The target is a VanZ family protein from Halomicroarcula, or possibly one domain of it.

Target sequence: MPSQEATADARWRRVLTVGVVLLVGSLVPSPFDRHEAFDTYGPDKWLHFVGHVAFAVTLADAFAADGTANPISGGGALCGSVLLGLAVGYLQQYVPGRVPERADLVAGVLGSMLGVGWWYRSTE

Starting binder sequence: WYYHYLIIALIEYLVIDRERDDVEDYIEAAKENGEEGPEEAEEILEELEEKLDEIEAKMFAILAA

Backbone model:
């Protein structure tokens, strides 16, 4: 104990779940009349920020559960979370009522950094 | 205003996940130092995992609304 292989499966499931929630929550059509969305819809930025914190932390945990060294787990989680944010931004251009914005990407990157930082502090 | 519900649920999920990780680390340390007393911590770990599952279901329900 712990059975890291079994624990890793559980951690990867949670990564998938958080990723799906972030993806779907970011792609759900928002109320219309977004005249400067990054100025008007602060909650979208909070969703990206908080979602990427959660995703980065859970991804780092999954890497660590697989036995990956802490720097590689943190770096991998940051890259993975940033890549998800890029994928979300790309997909948002196809969603009615959603417009991809740099502010959303910035919030995602900051959230990813906080998440990895929080995870790294917890693993000391 | 389902955005705030979803954000609150995500924050709760994150907090519970960090508590789960702390409990899991405690269980590992206790087993390495001796074999006594981890049963209560393992029950807490299981409860936290169930809570994470509940919050996941809550987040999906919010998205479906």
């Amino acid at each position: 104990m712990p059975s890291q292989e079994a624990t890793a499966d559980a951690r990867w499931r949670r990564v998938l779940t958080v990723g799906v929630v972030l993806l779907v929550g970011s792609l759900v059509p928002s109320p219309f009349d977004r005249h400067e969305a990054f100025d008007t819809y602060g909650p979208d930025k909070w969703l990206h920020f908080v979602g990427h914190v959660a995703f980065a932390v859970t991804l780092a945990d999954a890497f660590a559960a697989d036995g990956t060294a802490n720097p590689i787990s943190g770096g991998g989680a940051l890259c993975g979370s940033v890549l998800l944010g890029l994928a979300v931004g790309y997909l948002q251009q196809y969603v009615p009522g959603r417009v991809p914005e740099r502010a959303d990407l910035v919030a995602g990157v900051l959230g990813s950094m906080l998440g990895v930082g929080w995870w790294y502090r917890s693993t000391e | 205003w389902y955005y705030h519900y979803l954000i609150i649920a995500l924050i709760e999920y994150l907090v519970i996940d960090r508590e789960r990780d702390d409990v899991e680390d405690y269980i590992e340390a206790a087993k390495e130092n001796g074999e006594e007393g981890p049963e209560e911590a393992e029950e807490i770990l299981e409860e936290l995992e169930e809570k994470l599952d509940e919050i996941e279901a809550k987040m999906f329900a919010i998205l479906a609304a």

All structures and binding effects described here are predicted by computation, and none has been measured in a laboratory.

The first step is L14T, in the binder's first helix, where the leucine rests against target V53, V57 and W118. The predicted effect is neutral, and the starting design remains the current lead. The threonine keeps W118 and trades the valines for target A54, so a smaller side chain appears to serve about as well here.

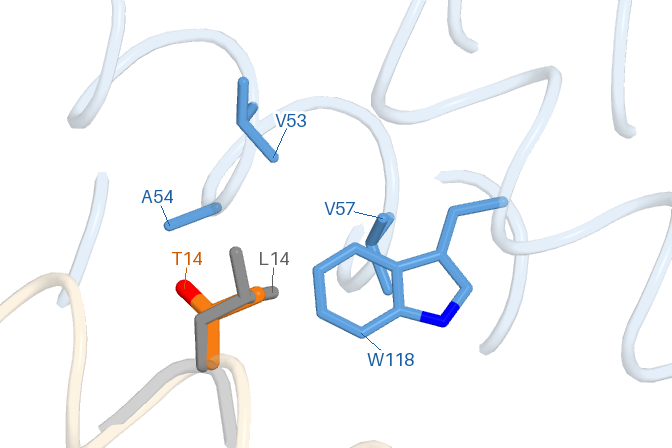
L14T near target V53, A54, V57 and W118, with the old side chain in gray, the new one in orange and target residues in blue. Throughout, dashed lines are the polar contacts of just the one model drawn; the description keeps to bonds found in a majority of the models.

Next comes E28A, which removes a first-helix glutamate that has no lasting contact with the target. Predicted binding is essentially unchanged, and the change is not kept. The alanine also makes no contact, so losing this charge seems to achieve little by itself.

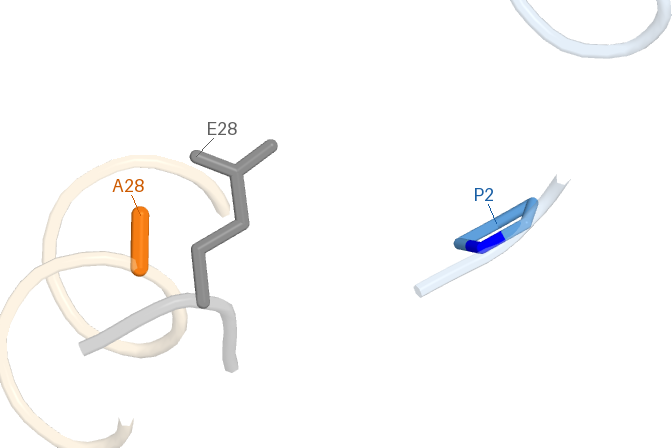
E28A, shown with target P2.

The third step combines L14T+D21N+E28I. Binder L14 lies on target V53, V57 and W118, binder D21 sits near the like charge of target D61, and binder E28 is unengaged. The combination is predicted to improve binding and becomes the current lead. The threonine again meets target A54 and W118, and the isoleucine grazes target T7. The asparagine hydrogen-bonds to target R11 and D61, with a backbone bond to R11 as well. Replacing a repelled carboxylate with a neutral amide that both donates and accepts hydrogen bonds is a plausible source of the gain. L14T was neutral alone, but the shares of D21N and E28I cannot be separated.

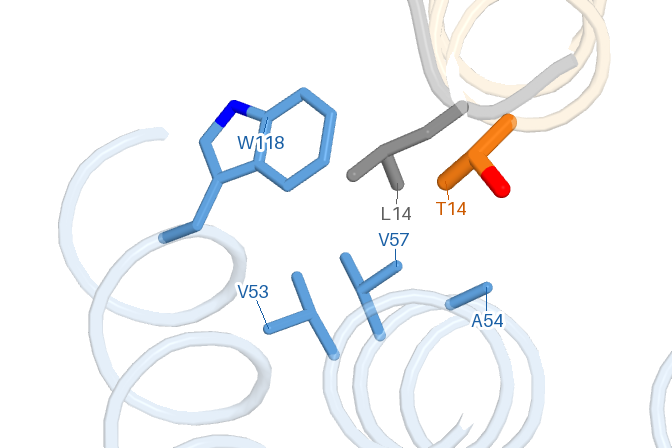
L14T among target V53, A54, V57 and W118.

In A9L+D17G+I55L, only binder D17 starts out in contact, lying against target R14 and close to the negative charge of target D61. The step makes no appreciable difference to predicted binding and is set aside. None of the new residues engages the target. Glycine removes the repulsion but also the contact with R14, and these effects may cancel.

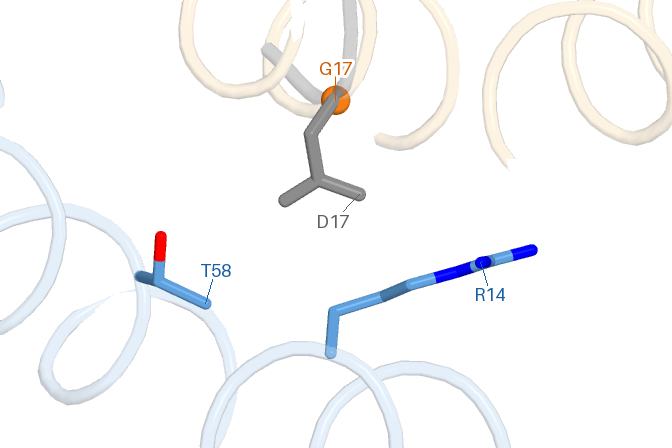
D17G beside target R14 and T58.

W1S replaces the tryptophan at the binder's N-terminus, which has no stable partner on the target. The predicted effect is strongly positive, and this design takes over as the current lead. The serine makes no contact either, so the interface does not explain the gain. Removing a bulky, unused aromatic group might benefit the binder's own structure, but that is conjecture.

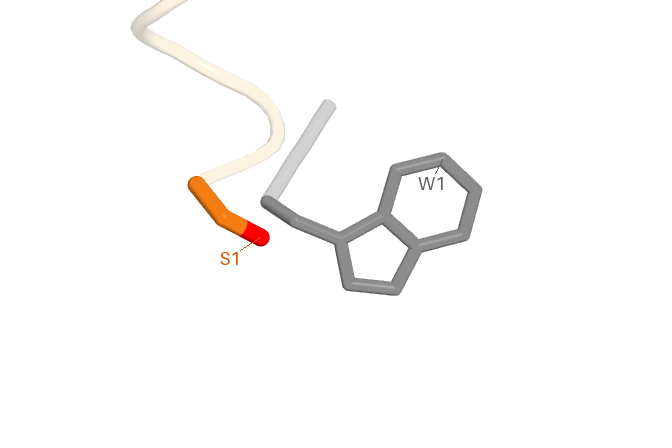
W1S, with no target residue near enough to draw.

The next step is R18K+K31Q+E56D. Binder R18 lies along target V57 and W118 and forms a salt bridge with D61, while binder K31 touches target M1. On the second helix, binder E56 pairs with target R13 and R14 and contacts T17. Together the changes are predicted to impair binding, and they are dropped. The lysine preserves the salt bridge and adds target W119 and S122, and the glutamine still meets M1. The shorter aspartate keeps R14 and hydrogen-bonds to T17 but loses R13. That shortened reach may be the cost, although no change is tested alone.

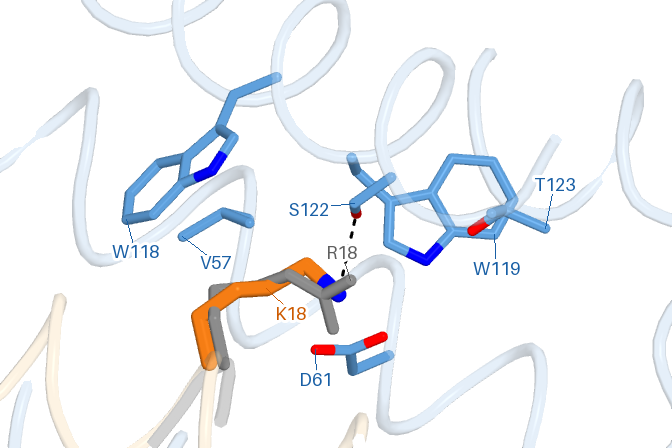
R18K with target V57, D61, W118, W119 and S122.

D17G+R20N+K31R alters three first-helix residues. Binder D17 touches target R14 but sits near the like-charged D61, binder R20 is close to the equally positive target R11, and binder K31 contacts target M1. The predicted effect is positive, and all three changes enter the current lead. The glycine and asparagine only brush target R14, and the arginine keeps M1. Binder N21 gains a hydrogen bond to target R14, and binder Y3 and L6 pick up target L47, though binder L10 and Y13 lose some contacts. Relief of both charge repulsions is a reasonable explanation, but D17G brought no gain in its earlier combination and cannot take the credit alone.

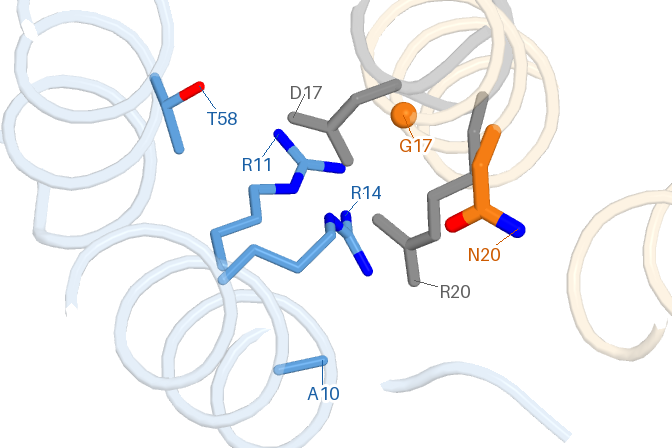
D17G and R20N near target A10, R11, R14 and T58.

A61S changes a second-helix alanine that lies outside the interface. The predicted effect is negligible, so the current lead stands. The serine is also out of contact, leaving its hydroxyl nothing on the target to bond with.

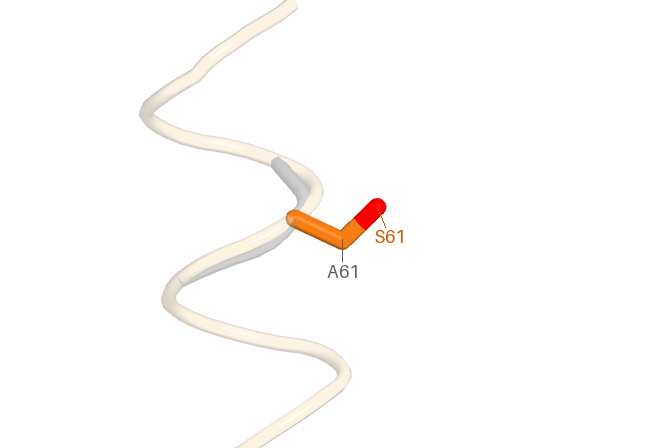
A61S, with no target residue within drawing range.

E47A removes a glutamate from the same helix, again one without a target partner. Binding is predicted to stay about level, and the change is not adopted. The alanine touches nothing on the target. Elsewhere, binder L10 gains target V18, V50 and A54 while binder L6 loses target L47, shifts that apparently bring no net benefit.

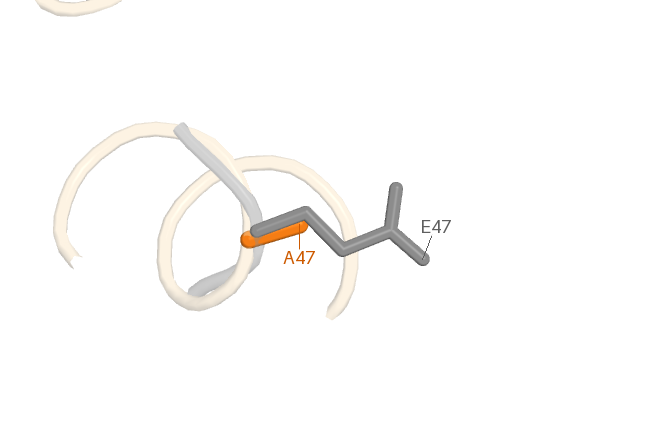
E47A, which has no target residue close enough to show.

Y13W+T14V+R18F acts on the middle of the first helix. Binder Y13 lies against target R14, T17 and V18, and binder T14 against target A54 and W118. Binder R18 contacts target V57, W118 and W119, with a salt bridge to D61 and a hydrogen bond to S122. The predicted effect is strongly negative, and the step is discarded. The tryptophan exchanges T17 for target A54 and T58, and the valine keeps the threonine's partners. The phenylalanine still reaches V57, W118 and S122 but can form neither of the arginine's polar bonds. Their loss is a likely contributor, which the added hydrophobic surface does not appear to offset.

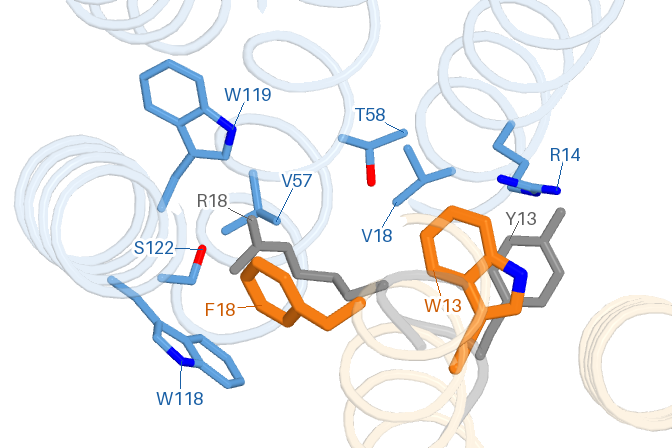
R18F and Y13W with target R14, V18, V57, T58, W118 and S122.

Y3Q replaces a binder tyrosine that sits against target P43 and L47 and hydrogen-bonds to D44 and R98. Predicted binding hardly moves, and the current lead keeps its tyrosine. The glutamine holds on to P43 and the bond to D44 while giving up L47 and R98. This suggests that the ring is dispensable when a polar group can still reach D44.

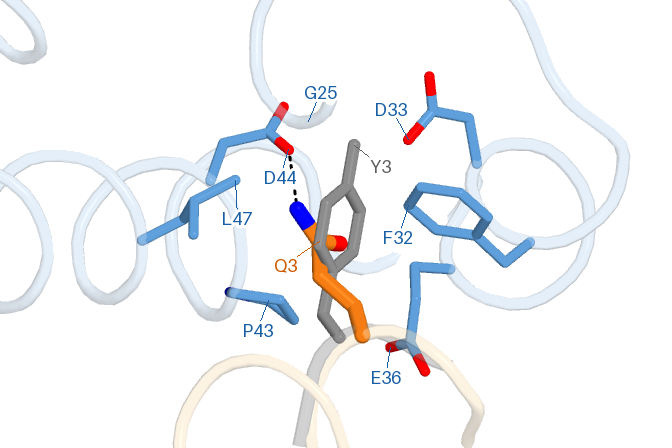
Y3Q near target P43, D44 and L47.

In V15E+D25W+L45W, binder V15 starts in light contact with target W118, binder D25 forms a salt bridge with target R11, and binder L45, on the second helix, touches target P2. The set is predicted to impair binding severely and is not carried forward. The glutamate finds no partner, the tryptophan at 45 stays on P2, and the one at 25 meets target A65 in place of R11. Binder N21 also loses its backbone bond to target R11 and its bond to R14. Disruption of the polar network around these arginines may account for much of the loss.

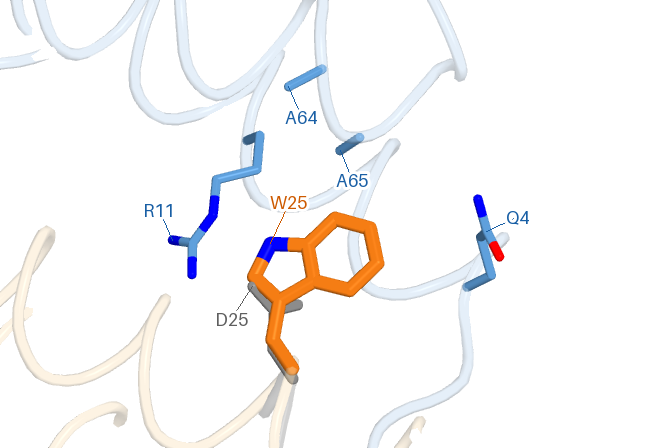
D25W with target Q4, R11, A64 and A65.

I28Q changes the binder isoleucine that now nestles against P2, S3 and Q4 at the target's N-terminus. On its own it has a negative predicted effect, so the isoleucine stays. The glutamine only skims Q4, and binder L45 loses target P2 as well. A branched hydrophobic side chain seems to hold this segment better than a flexible polar one.

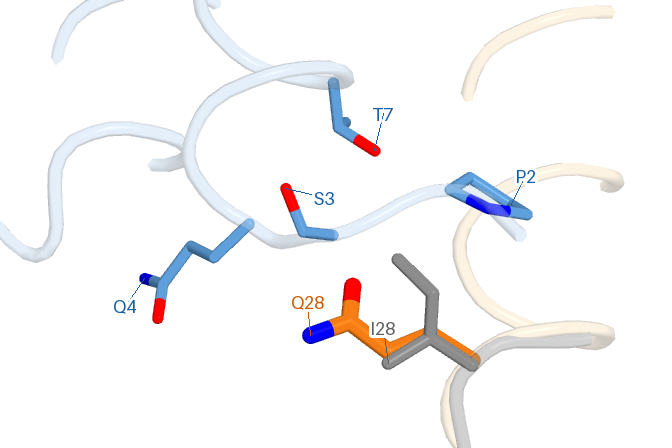
I28Q beside target P2, S3, Q4 and T7.

Y13M+T14S+E32H follows. Binder Y13 contacts target R14, T17 and V18, binder T14 contacts target A54 and W118, and binder E32 is free of the target. These changes are predicted to impair binding and are left behind. The methionine loses T17, the serine keeps both partners, and the histidine makes no contact. Binder L10 and F60 also come away from target V21. Thinner hydrophobic packing could be responsible, though the individual changes are not resolved.

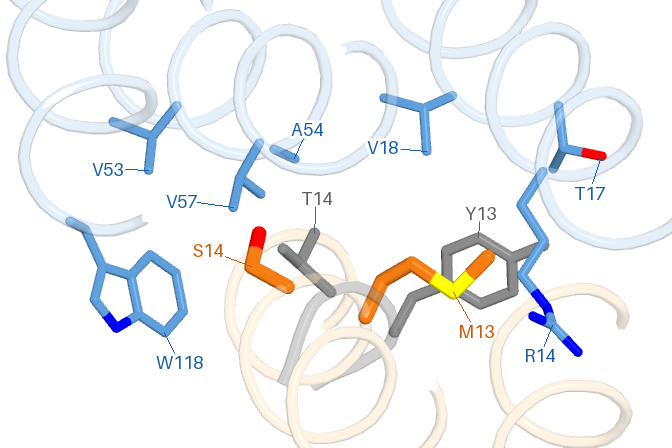
T14S and Y13M with target R14, T17, V18, A54 and W118.

I11V trims a binder isoleucine that leans on target V50. The prediction shows no real change in binding, and the current lead is retained. The valine reaches V50 only lightly, so a slightly smaller aliphatic residue appears to be tolerated.

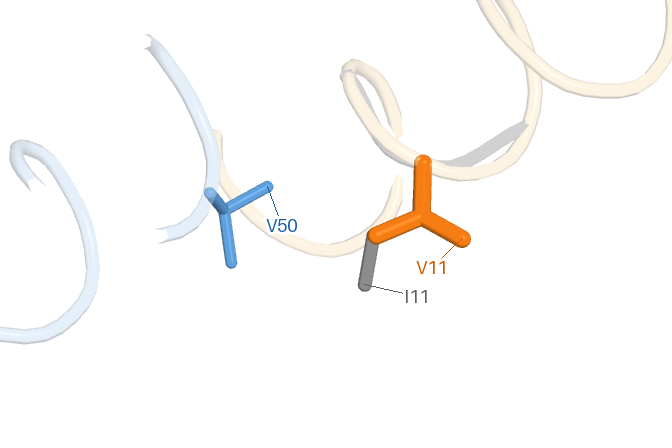
I11V next to target V50.

The step Y3F+N20L+I28T spans much of the first helix. Binder Y3 touches target P43 and L47 and bonds to D44 and R98, binder N20 brushes target R14, and binder I28 covers target P2, S3 and Q4. The predicted effect is negative, and none of the changes is kept. Lacking a hydroxyl, the phenylalanine loses the hydrogen bonds and retains only P43, while the leucine still just brushes R14. The threonine makes only faint contact with S3, and binder I27 and R31 lose target P2 and M1. A looser hold on the target's N-terminus would agree with I28Q, and the lost bond to D44, which Y3Q preserved, may add to it.

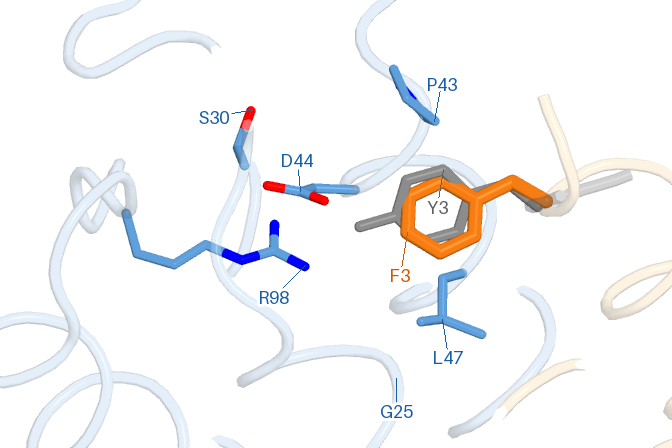
Y3F near target S30, P43, D44, L47 and R98.

I11W+R18Y+E24Q changes binder I11, which rests on target V50, and two charged residues. Binder R18 pairs with target D61 amid V57, W118, W119 and S122, and binder E24 pairs with target R11 and touches T7. A large impairment of binding is predicted, and the current lead is unchanged. The tryptophan adds target W118, the tyrosine still hydrogen-bonds to S122, and the glutamine stays on T7, but both salt bridges are gone. As in the step containing R18F, extra aromatic contact seems a poor substitute for charge pairing, though bulk at position 11 could also matter.

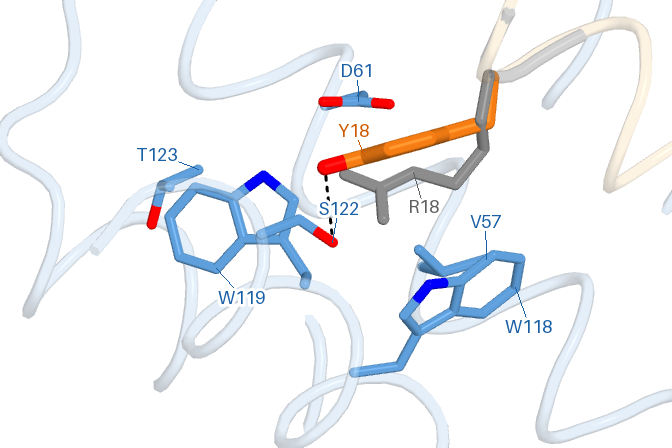
R18Y with target V57, D61, W118, W119 and S122.

In I11F+Y13T+L52N, binder I11 begins on target V50, binder Y13 on target R14, T17 and V18, and binder L52, from the second helix, on target R14. The predicted effect is sharply negative, and the changes are rejected. The phenylalanine only grazes V50 despite its size, the threonine loses all the tyrosine's contacts, and the asparagine scarcely reaches R14. Stripping the packing from both sides of target R14 is a likely cause, with a poorly fitting ring at 11 perhaps contributing.

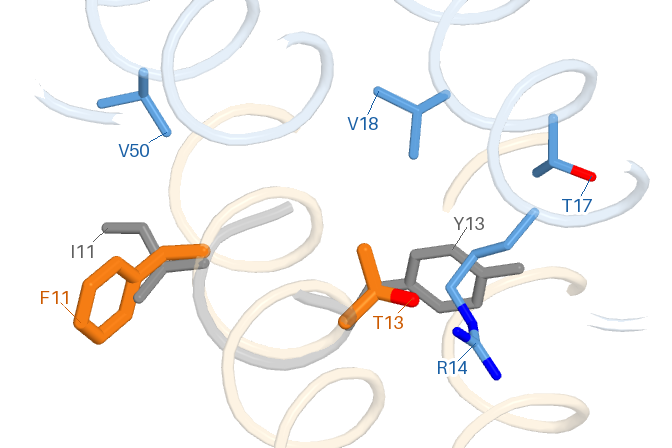
Y13T and I11F with target R14, T17, V18 and V50.

The best design overall is the one reached with D17G+R20N+K31R. It carries W1S+L14T+D17G+R20N+D21N+E28I+K31R relative to the start, is predicted to bind far better, and has a confidently modelled interface.

Final binder sequence: SYYHYLIIALIEYTVIGRENNDVEDYIIAARENGEEGPEEAEEILEELEEKLDEIEAKMFAILAA

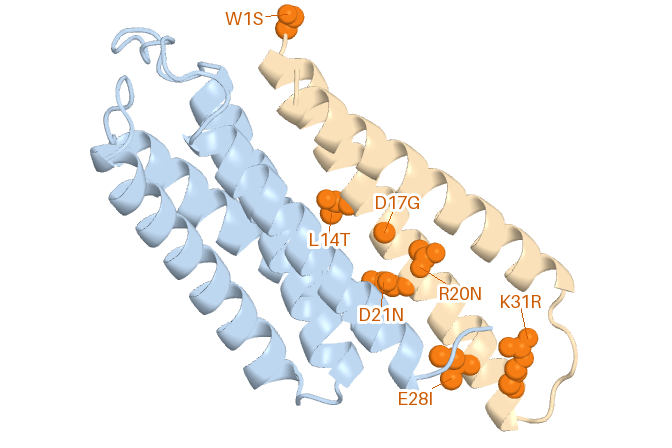
The final complex, with the target in pale blue, the binder in pale orange and the side chains that differ from the start as orange spheres.

For this target, the predictions favor a hydrophobic helical face with well-matched polar residues beside it. Binder L6, I7, L10 and I11 cover target V21, W46, L47 and V50, while binder M59, F60 and L63 cover the stretch from target T17 to V24. Most of these are never varied, so their role is inferred from contacts. Binder position 11 accepts isoleucine or valine, 14 accepts threonine or leucine, and 3 accepts tyrosine or glutamine, both of which bond to target D44. Tyrosine at 13 and leucine at 52 supply packing around target R14, and isoleucine at 28 is preferred to glutamine against the target's N-terminus.

Around the target's charges, the favored binder has arginine at 18 for target D61, acidic residues at 24 and 25 for target R11, and a neutral asparagine at 21 linking target R11, R14 and D61. The predictions argue against like charges near target D61 or R11, aromatic residues in place of salt bridges, reduced packing at binder positions 13 and 28, and tryptophan at the binder's N-terminus. Apart from the single changes, these preferences come from combinations and apply less certainly to any one residue.